User: I have a designed antibody Fv, VH plus VL, aimed at a PIN domain nuclease from Cytophagales, and I want to learn what makes it better or worse. How does the starting design sit? Residues are numbered sequentially along each chain.
Target sequence: MRFLLDTHTILWYFDEIGNLSEKTHEIIAKNEEECFVSIISLYEMAIKVNIKKLQLKNSIDEYKNGLIENGFTIIPIEIHHLKYYTHLPQNPTHKDPFDRLIISTAVVEGLKIISKDEKFNLYPDIVETVW
Starting design, VH then VL: VH: QVQLVQSGAEVKKPGASVKVSCKASGYSLRLSRISWVRQAPGQGLEWMGVIRPSDYALYAQKLQGRVTMTTDTSTSTAYMELRSLRSDDTAVYYCARRYGRYLDVWGQGTTVTVSS VL: DIQMTQSPSSLSASVGDRVTITCRASEDSPTASSWYQQKPGKAPKLLIYALDTLQTGVPSRFSGSGSGTDFTLTISSLQPEDFATYYCQQPSSPLTFGQGTKLEIK

The predicted pose of the binder on its target:
């Protein structure tokens, strides 16, 4: 079973493990090599730090190295992710381009999303979310 | 320049405990995993467990209940404590940086001798 | 747990020989093993990780291969510094090592 972590799940996994449910921690610990992260999540971190909406405990480089050292695969943005994005249904209550690209990546790559964010539930029958 | 430097050799009696240290330099321990591996005299390598700072340790089933692995990120040091020592715990104990699924940098080893 | 069985347990060879060491997993494992070299009194040293990727500083005479349950380390032309004990490792949790293959000078 293959998984895609959202941005908050990455930060909690490294910095605040107590914010993960026991189920989510177990899934990640048993499936490290089947856990993926989109480069867009690192980009989201960089933007939020720049606009002062996020204070990181580590540098972006340290998170990248930590992901690799812990066995995660970082997925680049690919054209077929973007092509799917152009067909992703509009949702007036969910416009976050980072989350929508994460959804598009998950669908194209056949991944389940590990996230606490209820807004992924706005895409029933498109993506499966686990927490 | 990445290095793991371990504490010195120890001689212990059966029933005692040993705590081995592993100081990391040249990289950040904060988000990295350290595995512990031991090697009895004339024997092969035995994986003992793995720890990452701010996470639960995972231990080899054979050692569950007798081993504790910890980290101190302020000193960039990992620790392995083995309790209720027996003569068959005599071994060289290694720490190693886990990089994905393999162990790319190893400490020099710490000889632990358990004798009455 | 997946058991790793190395063959042979020891091997005598001459400088210049082609040497092959095999490792067999107790269960079908699609993932390539890692290989380590250990000289007496020294810590193990990573040689090969993932499919056929050599660790930095490892000479090109070393190569790895395998599929299913069978994995192979090959040294194409043995050098004096290659006499050591070699261990395979499978990457599943928990990590397990083969019992070792001692490569000795003939």
């Amino acid at each position: 079973m293959r998984f895609l972590l959202d941005t908050h799940t990455i930060l909690w996994y490294f910095d605040e493990i107590g914010n993960l449910s026991e189920k989510t921690h177990e899934i990640i610990a048993k499936n490290e090599e089947e856990c993926f992260v989109s480069i867009i999540s690192l980009y989201e971190m960089a933007i939020k730090v720049n606009i002062k909406k996020l204070q990181l405990k580590n540098s972006i480089d340290e998170y990248k190295n930590g992901l690799i050292e812990n066995g995660f695969t970082i997925i680049p943005i690919e054209i077929h992710h973007l092509k799917y994005y152009t067909h992703l249904p509009q949702n007036p209550t969910h416009k976050d381009p980072f989350d929508r690209l994460i959804i598009s990546t998950a669908v194209v790559e056949g991944l389940k999303i590990i996230s606490k964010d209820e807004k992924f539930n706005l895409y029933p029958d498109i993506v499966e979310t686990v927490w | 320049q990445v290095q793991l430097v371990q504490s010195g050799a120890e001689v212990k009696k059966p029933g005692a405990s040993v705590k081995v240290s592993c100081k990391a330099s040249g990289y950040s321990l904060r988000l990295s995993r350290i595995s512990w591996v031991r090697q009895a005299p004339g024997q092969g390598l035995e994986w003992m467990g793995v720890i990452r700072p701010s996470d639960y340790a995972l231990y080899a089933q054979k050692l569950q209940g007798r081993v504790t692995m910890t980290t101190d990120t302020s000193t960039s040091t990992a620790y392995m404590e083995l309790r209720s020592l027996r003569s068959d715990d005599t071994a060289v104990y290694y720490c190693a940086r886990r990089y994905g699924r393999y162990l790319d940098v190893w400490g020099q080893g710490t000889t632990v001798t358990v004798s009455s | 747990d997946i058991q790793m069985t190395q063959s042979p347990s020891s091997l005598s060879a001459s400088v210049g020989d082609r040497v092959t060491i095999t490792c067999r997993a107790s269960e079908d494992s699609p993932t390539a093993s890692s290989w380590y070299q250990q000289k007496p009194g020294k810590a193990p040293k990573l040689l090969i990780y993932a499919l056929d990727t050599l660790q930095t500083g490892v000479p090109s005479r070393f190569s790895g291969s395998g599929s299913g349950t069978d994995f192979t380390l090959t040294i194409s032309s043995l050098q004096p510094e290659d006499f050591a004990t070699y261990y395979c490792q499978q990457p599943s949790s928990p990590l397990t090592f083969g019992q070792g293959t001692k490569l000795e000078i003939k």

Expert: It sits almost entirely on its heavy chain, over target helices and loops rich in glutamate. In CDR-H1, L31 packs among target F14, N58, E62, Y63 and G66, while its backbone hydrogen-bonds to N70. Beside it, R30 hydrogen-bonds to target N58, S32 to target E69, and R33 forms a salt bridge with target E32 and a hydrogen bond to the backbone of N70. In CDR-H2, R52 lies against target Y13 and F14 and also hydrogen-bonds to N70 and the backbone of Y13, while D55 and Y56 meet target H25. In CDR-H3, R97 pairs with target E69, Y99 packs on I68 and E69, the backbone of G100 bonds with that of E69, and R101 rests on E33. The light chain makes no steady contact. Everything here, structures and effects alike, comes from a structure prediction model; nobody has measured binding.

User: Take that as the parent sequence. What if one variant carries three heavy-chain replacements, S28H and S32D in CDR-H1 and R101Y in CDR-H3?

Expert: This variant is predicted to destabilize the complex strongly, so the parent sequence stays as it was. The model no longer places the binder with confidence, so the new side chains have no contacts worth reading. In the parent, S28 only grazes target E62, S32 hydrogen-bonds to E69, and R101 packs on E33. A likely problem is charge: S32D puts a negative group near a glutamate, and R101Y removes a positive one. The three replacements came together, so the blame can't be divided.

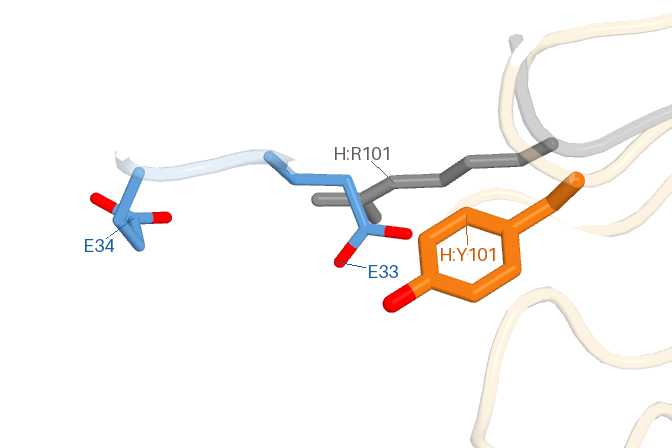
Heavy-chain R101Y laid onto the earlier design's pose, with the old side chain in gray, the new one in orange and target residues E33 and E34 in blue. Dashes in these pictures mark polar contacts in a single prediction; the text counts only contacts that most of the models share.

User: Next, three other heavy-chain replacements on the same parent: R30S in CDR-H1, L58T in CDR-H2 and G100Q in CDR-H3.

Expert: Together they are predicted to stabilize the complex by a large margin, and all three carry forward into the parent sequence. S30 keeps the hydrogen bond to target N58, and position 58 has no steady contact before or after. Q100 keeps the backbone pairing with target E69 and adds packing on I68. The whole pose also shifts: heavy-chain R33 gains a salt bridge with target E33, and R52 gains one with E32 plus a hydrogen bond to the backbone of A29, giving up its contacts with Y13 and F14. Better pairing of arginines with glutamates may explain much of the gain, but no single replacement can claim it.

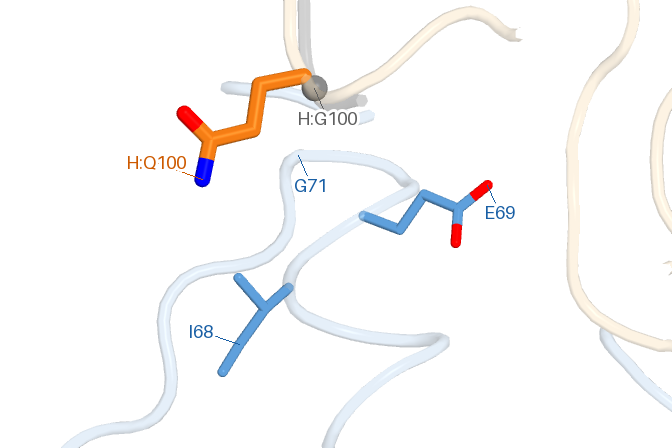
Heavy-chain G100Q beside target residues I68, E69 and G71.

User: From that new parent, consider L31M in CDR-H1, Y56R in CDR-H2 and Y99H in CDR-H3, all heavy-chain.

Expert: The variant is predicted to destabilize the complex, and the parent sequence is kept. M31 holds every contact L31 had, including the backbone hydrogen bond to target N70. R56 still packs on target H25 but loses A29, and H99 stays on E69 and gains a hydrogen bond to it. The losses are next door: heavy-chain S32 lets go of target E69, and R33 drops its salt bridge with E33. Losing those polar contacts plausibly outweighs what H99 gains, though the model doesn't show which replacement causes it.

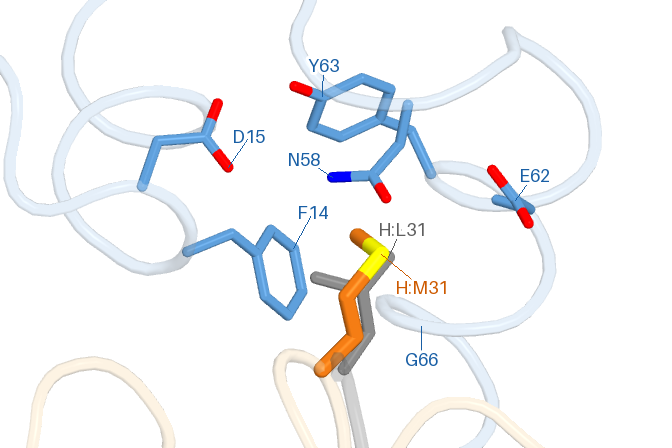
Heavy-chain L31M among target residues F14, D15, N58, E62, Y63 and G66.

User: What does a single heavy-chain replacement, S32P in CDR-H1, do?

Expert: S32P is predicted to destabilize the complex severely, and the parent sequence does not change. S32 hydrogen-bonds to target E69; P32 has no steady contact there. The pose shifts as well, and neighbouring L31 loses its packing on target F14, N58 and E62. Heavy-chain R101 picks up a hydrogen bond to the backbone of E33, which evidently does not compensate. Since this is the only replacement, the effect belongs to it. The probable reason is that proline's side chain has no hydroxyl to offer the glutamate.

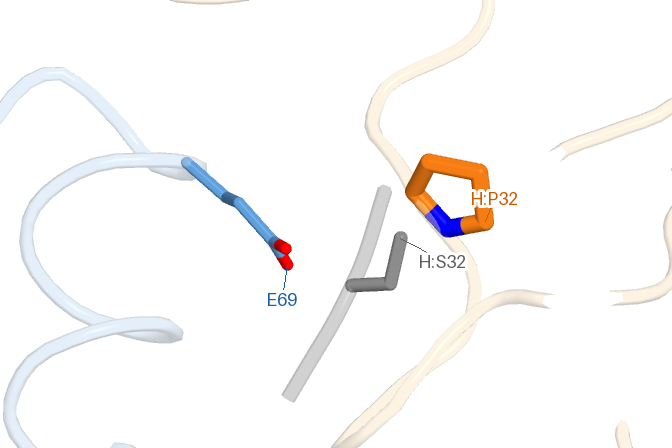
Heavy-chain S32P beside target residue E69.

User: And R101S alone, in heavy-chain CDR-H3?

Expert: R101S is predicted to leave the stability of the complex about where it was, so the parent sequence stands. R101 packs on target E33 and forms a salt bridge with E34, while S101 merely brushes E33. Losing a salt bridge at so little cost suggests that this one, perhaps exposed to water, contributes little.

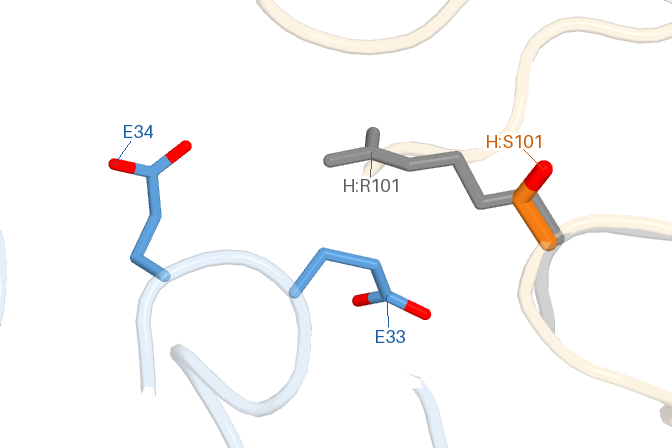
Heavy-chain R101S near target residues E33 and E34.

User: Now a variant that reaches into the light chain: heavy-chain I34T in CDR-H1, with light-chain S33L in CDR-L1 and P91G in CDR-L3.

Expert: This combination is predicted to stabilize the complex, and all three replacements join the parent sequence. None of the positions has a steady target contact before or after, so any benefit must be indirect. Elsewhere on the heavy chain, R52 now packs on target E32, P53 packs on Y13, and Y56 hydrogen-bonds to E22. The contacts don't say how the replacements bring this about, or which of them matters.

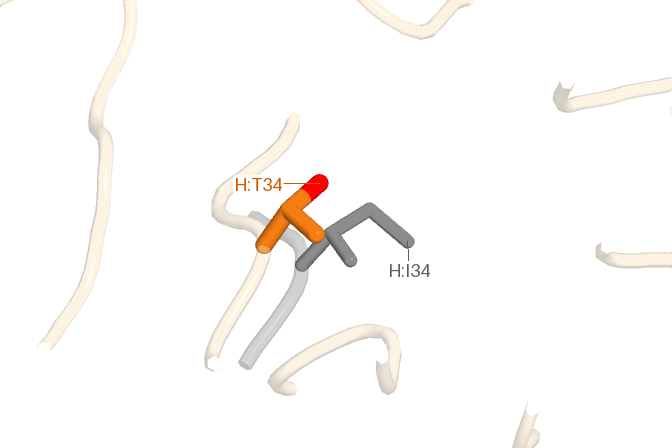
Heavy-chain I34T, with no target residue close enough to be drawn.

User: Staying with the light chain, what about T53N in CDR-L2?

Expert: T53N is predicted neither to stabilize nor to destabilize the complex noticeably, and the parent sequence is retained. Neither T53 nor N53 has a steady contact with the target. Swapping one polar side chain for another away from the interface would be expected to matter little.

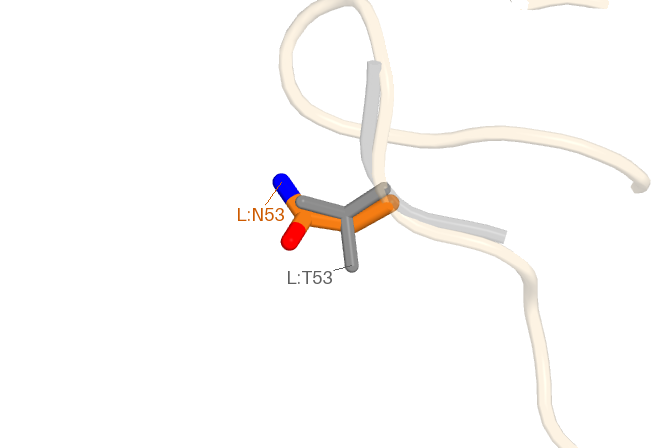
Light-chain T53N, with no target residue close enough to be drawn.

User: Back to the heavy chain, with L31F and R33Y in CDR-H1 and S54F in CDR-H2: three aromatic side chains at once.

Expert: That variant is predicted to destabilize the complex drastically, and the parent sequence remains in place. The model gives no trustworthy placement, so only the old contacts can be discussed. L31 packs on target F14, N58, E62 and Y63; R33 forms salt bridges with E32 and E33 and hydrogen-bonds to the backbone of E69 and N70; S54 hydrogen-bonds to the backbone of Y13 and touches I17. One likely factor is that R33Y removes the positive charge facing two glutamates, but the two phenylalanines could share the blame.

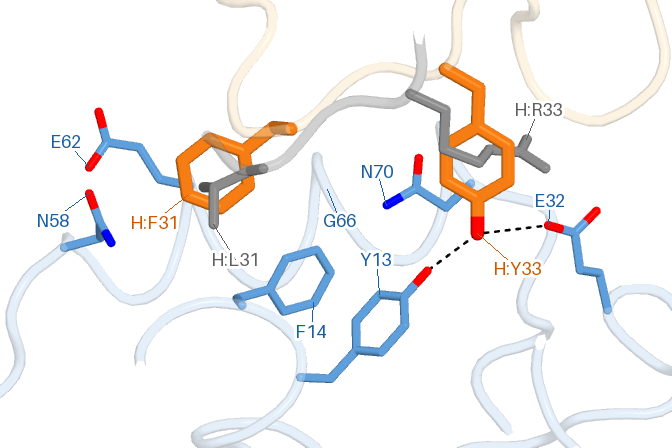
Heavy-chain L31F and R33Y among target residues Y13, F14, E32, N58, E62, G66 and N70.

User: Another heavy-chain trio: L31N in CDR-H1, with R52E and Y56F in CDR-H2.

Expert: Here too the variant is predicted to destabilize the complex by a wide margin, leaving the parent sequence unchanged. Again the pose can't be trusted. In the parent, L31 fills its mostly greasy site, R52 pairs with target E32 and hydrogen-bonds to the backbone of A29, and Y56 hydrogen-bonds to E22 while packing on H25 and A29. R52E stands out, since it would set a negative charge against E32 where a positive one had been. That remains an inference, as the three replacements were not separated.

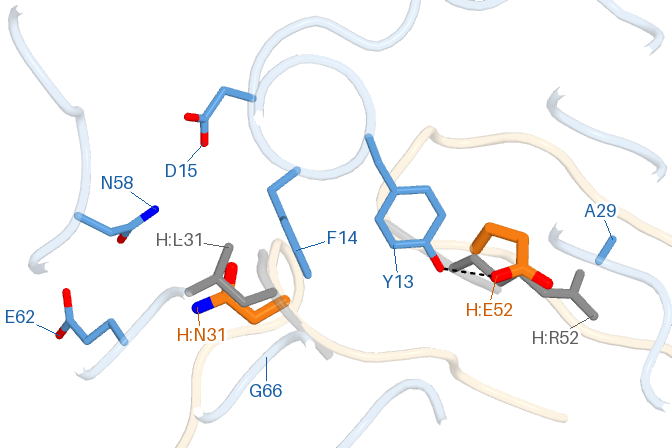
Heavy-chain L31N and R52E among target residues Y13, F14, D15, A29, N58, E62 and G66.

User: What if S54 in heavy-chain CDR-H2 simply becomes alanine, S54A?

Expert: S54A is predicted to have almost no effect on the stability of the complex, and the parent sequence is not replaced. The hydrogen bond from S54 to the backbone of target Y13 disappears, while the packing on I17 survives. That hydrogen bond therefore seems to add little, and a small side chain is enough here.

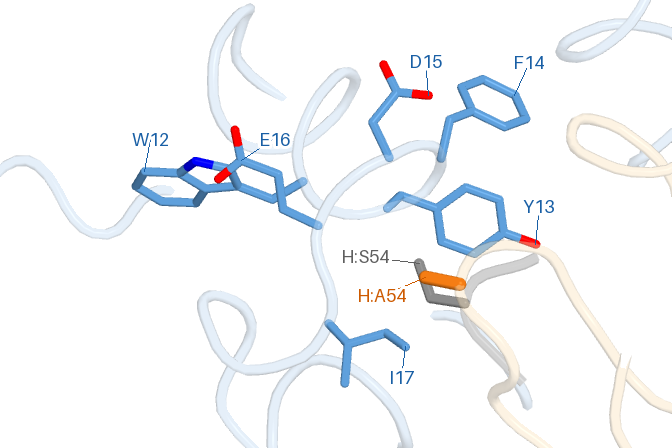
Heavy-chain S54A near target residues W12, Y13, F14, D15, E16 and I17.

User: And R97Y, alone in heavy-chain CDR-H3?

Expert: R97Y is predicted to make no real difference to the stability of the complex, so the parent sequence holds. R97 forms a salt bridge with target E69; Y97 replaces it with a hydrogen bond to the same residue. Two hydrogen bonds elsewhere also vanish, from heavy-chain S54 to the backbone of Y13 and from Y56 to E22. Tyrosine's polar hydroxyl probably makes up for much of the lost charge pairing.

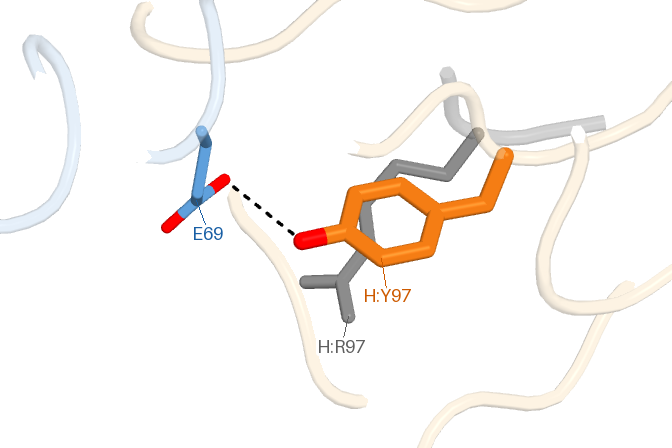
Heavy-chain R97Y beside target residue E69.

User: Now D55R, a reversal of charge in heavy-chain CDR-H2.

Expert: D55R is predicted to stabilize the complex, and it becomes part of the parent sequence. D55 met target H25 in the starting design but has no steady contact in the current parent; R55 packs on I17. Around it, R52 regains packing on Y13, P53 packs on N70, and S54 pairs with Y13 backbone to backbone, though R33 gives up its salt bridge with E33. As the sole replacement, D55R earns the gain. A positive charge probably suits this acidic surface better than a negative one.

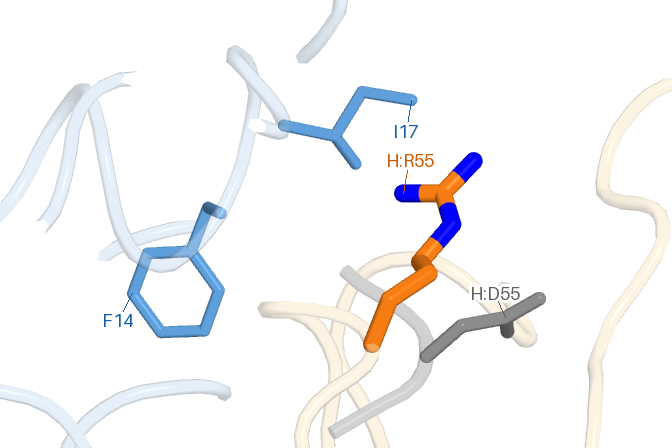
Heavy-chain D55R near target residues F14 and I17.

User: From there, combine S28N in CDR-H1, R55P in CDR-H2 and Q100F in CDR-H3, all heavy-chain.

Expert: The combination is predicted to destabilize the complex, and the parent sequence, with R55 and Q100, is kept. N28 gains a hydrogen bond to target N58, and P55 still packs on I17. F100 keeps the backbone pairing with E69 but trades packing on I68 for packing on G71. The loss of R55's positive charge may contribute, but the contacts don't settle which replacement does the harm.

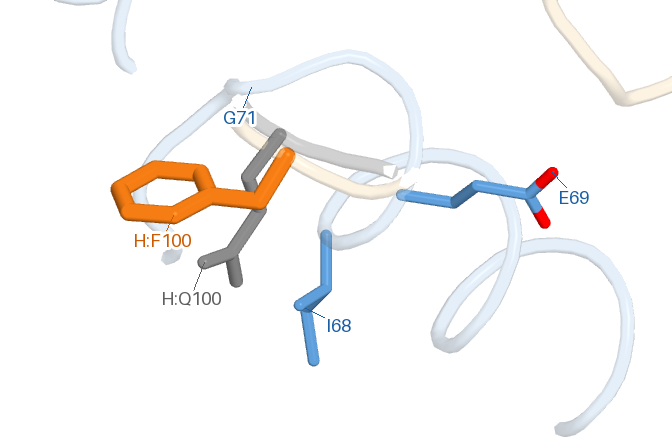
Heavy-chain Q100F beside target residues I68, E69 and G71.

User: And heavy-chain L31Y and R33N in CDR-H1 with S54T in CDR-H2?

Expert: This variant is predicted to destabilize the complex heavily, and the parent sequence stays. Y31 keeps much of L31's packing and adds a hydrogen bond to target N58, but loses E62. N33 keeps only a hydrogen bond to N70, without the salt bridge to E32. T54 still packs on Y13 but loses the backbone pairing. Heavy-chain R98 and R101 form new salt bridges with E32, while R97 loses its own with E69. The missing charge at position 33 is a plausible main cause, though not an isolated one.

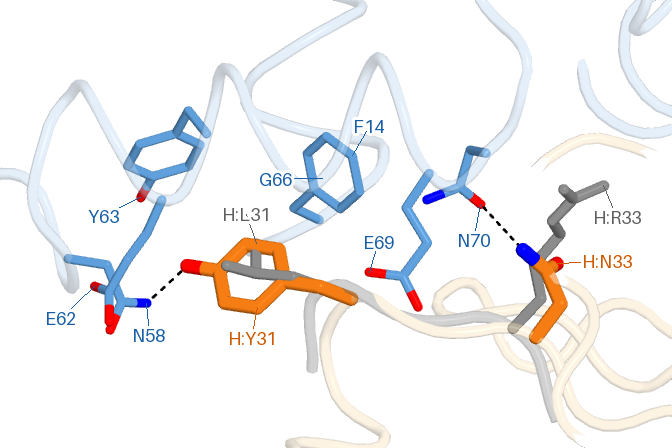
Heavy-chain L31Y and R33N among target residues F14, N58, E62, Y63, G66, E69 and N70.

User: Which design comes out best, and what does this target want from a binder?

Expert: The best is the parent sequence as it now stands, with heavy-chain R30S, I34T, D55R, L58T and G100Q and light-chain S33L and P91G. It is predicted to be far more stable in complex than the starting design.
Final design, VH then VL: VH: QVQLVQSGAEVKKPGASVKVSCKASGYSLSLSRTSWVRQAPGQGLEWMGVIRPSRYATYAQKLQGRVTMTTDTSTSTAYMELRSLRSDDTAVYYCARRYQRYLDVWGQGTTVTVSS VL: DIQMTQSPSSLSASVGDRVTITCRASEDSPTALSWYQQKPGKAPKLLIYALDTLQTGVPSRFSGSGSGTDFTLTISSLQPEDFATYYCQQGSSPLTFGQGTKLEIK

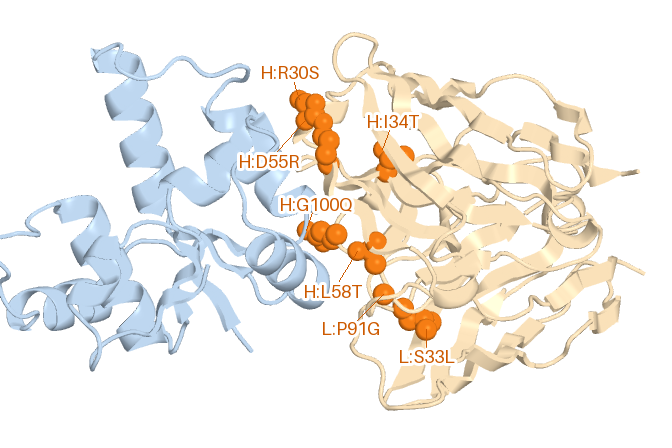
The whole final complex, with the target in pale blue, the binder in pale orange and the side chains that differ from the start as orange spheres.

The predictions favor a heavy chain that brings positive charge to the target's glutamates. R33 and R52 both pair with E32, and every variant that replaced either one fared far worse, though always alongside other replacements. Position 55 favors arginine over aspartate, a result that stands on its own.

Between those charges, L31 fills the site formed by F14, N58, E62 and Y63. Methionine, phenylalanine, asparagine and tyrosine all appeared there in losing combinations, so leucine is the safe choice, if not a proven one. S32 should stay small and able to hydrogen-bond to E69: proline alone was very costly. Y56 is also best kept, on weaker evidence, since arginine and phenylalanine there were tested only in losing groups.

Other positions look more forgiving. S54 tolerates alanine, R97 tolerates tyrosine, and R101 tolerates serine. Q100 arrived with a large predicted gain and packs on I68, but its own share is unknown. The light chain stays off the target, so its replacements can act only indirectly.

What to avoid, then, is negative charge facing the glutamates, proline at position 32, and the loss of R33 or R52.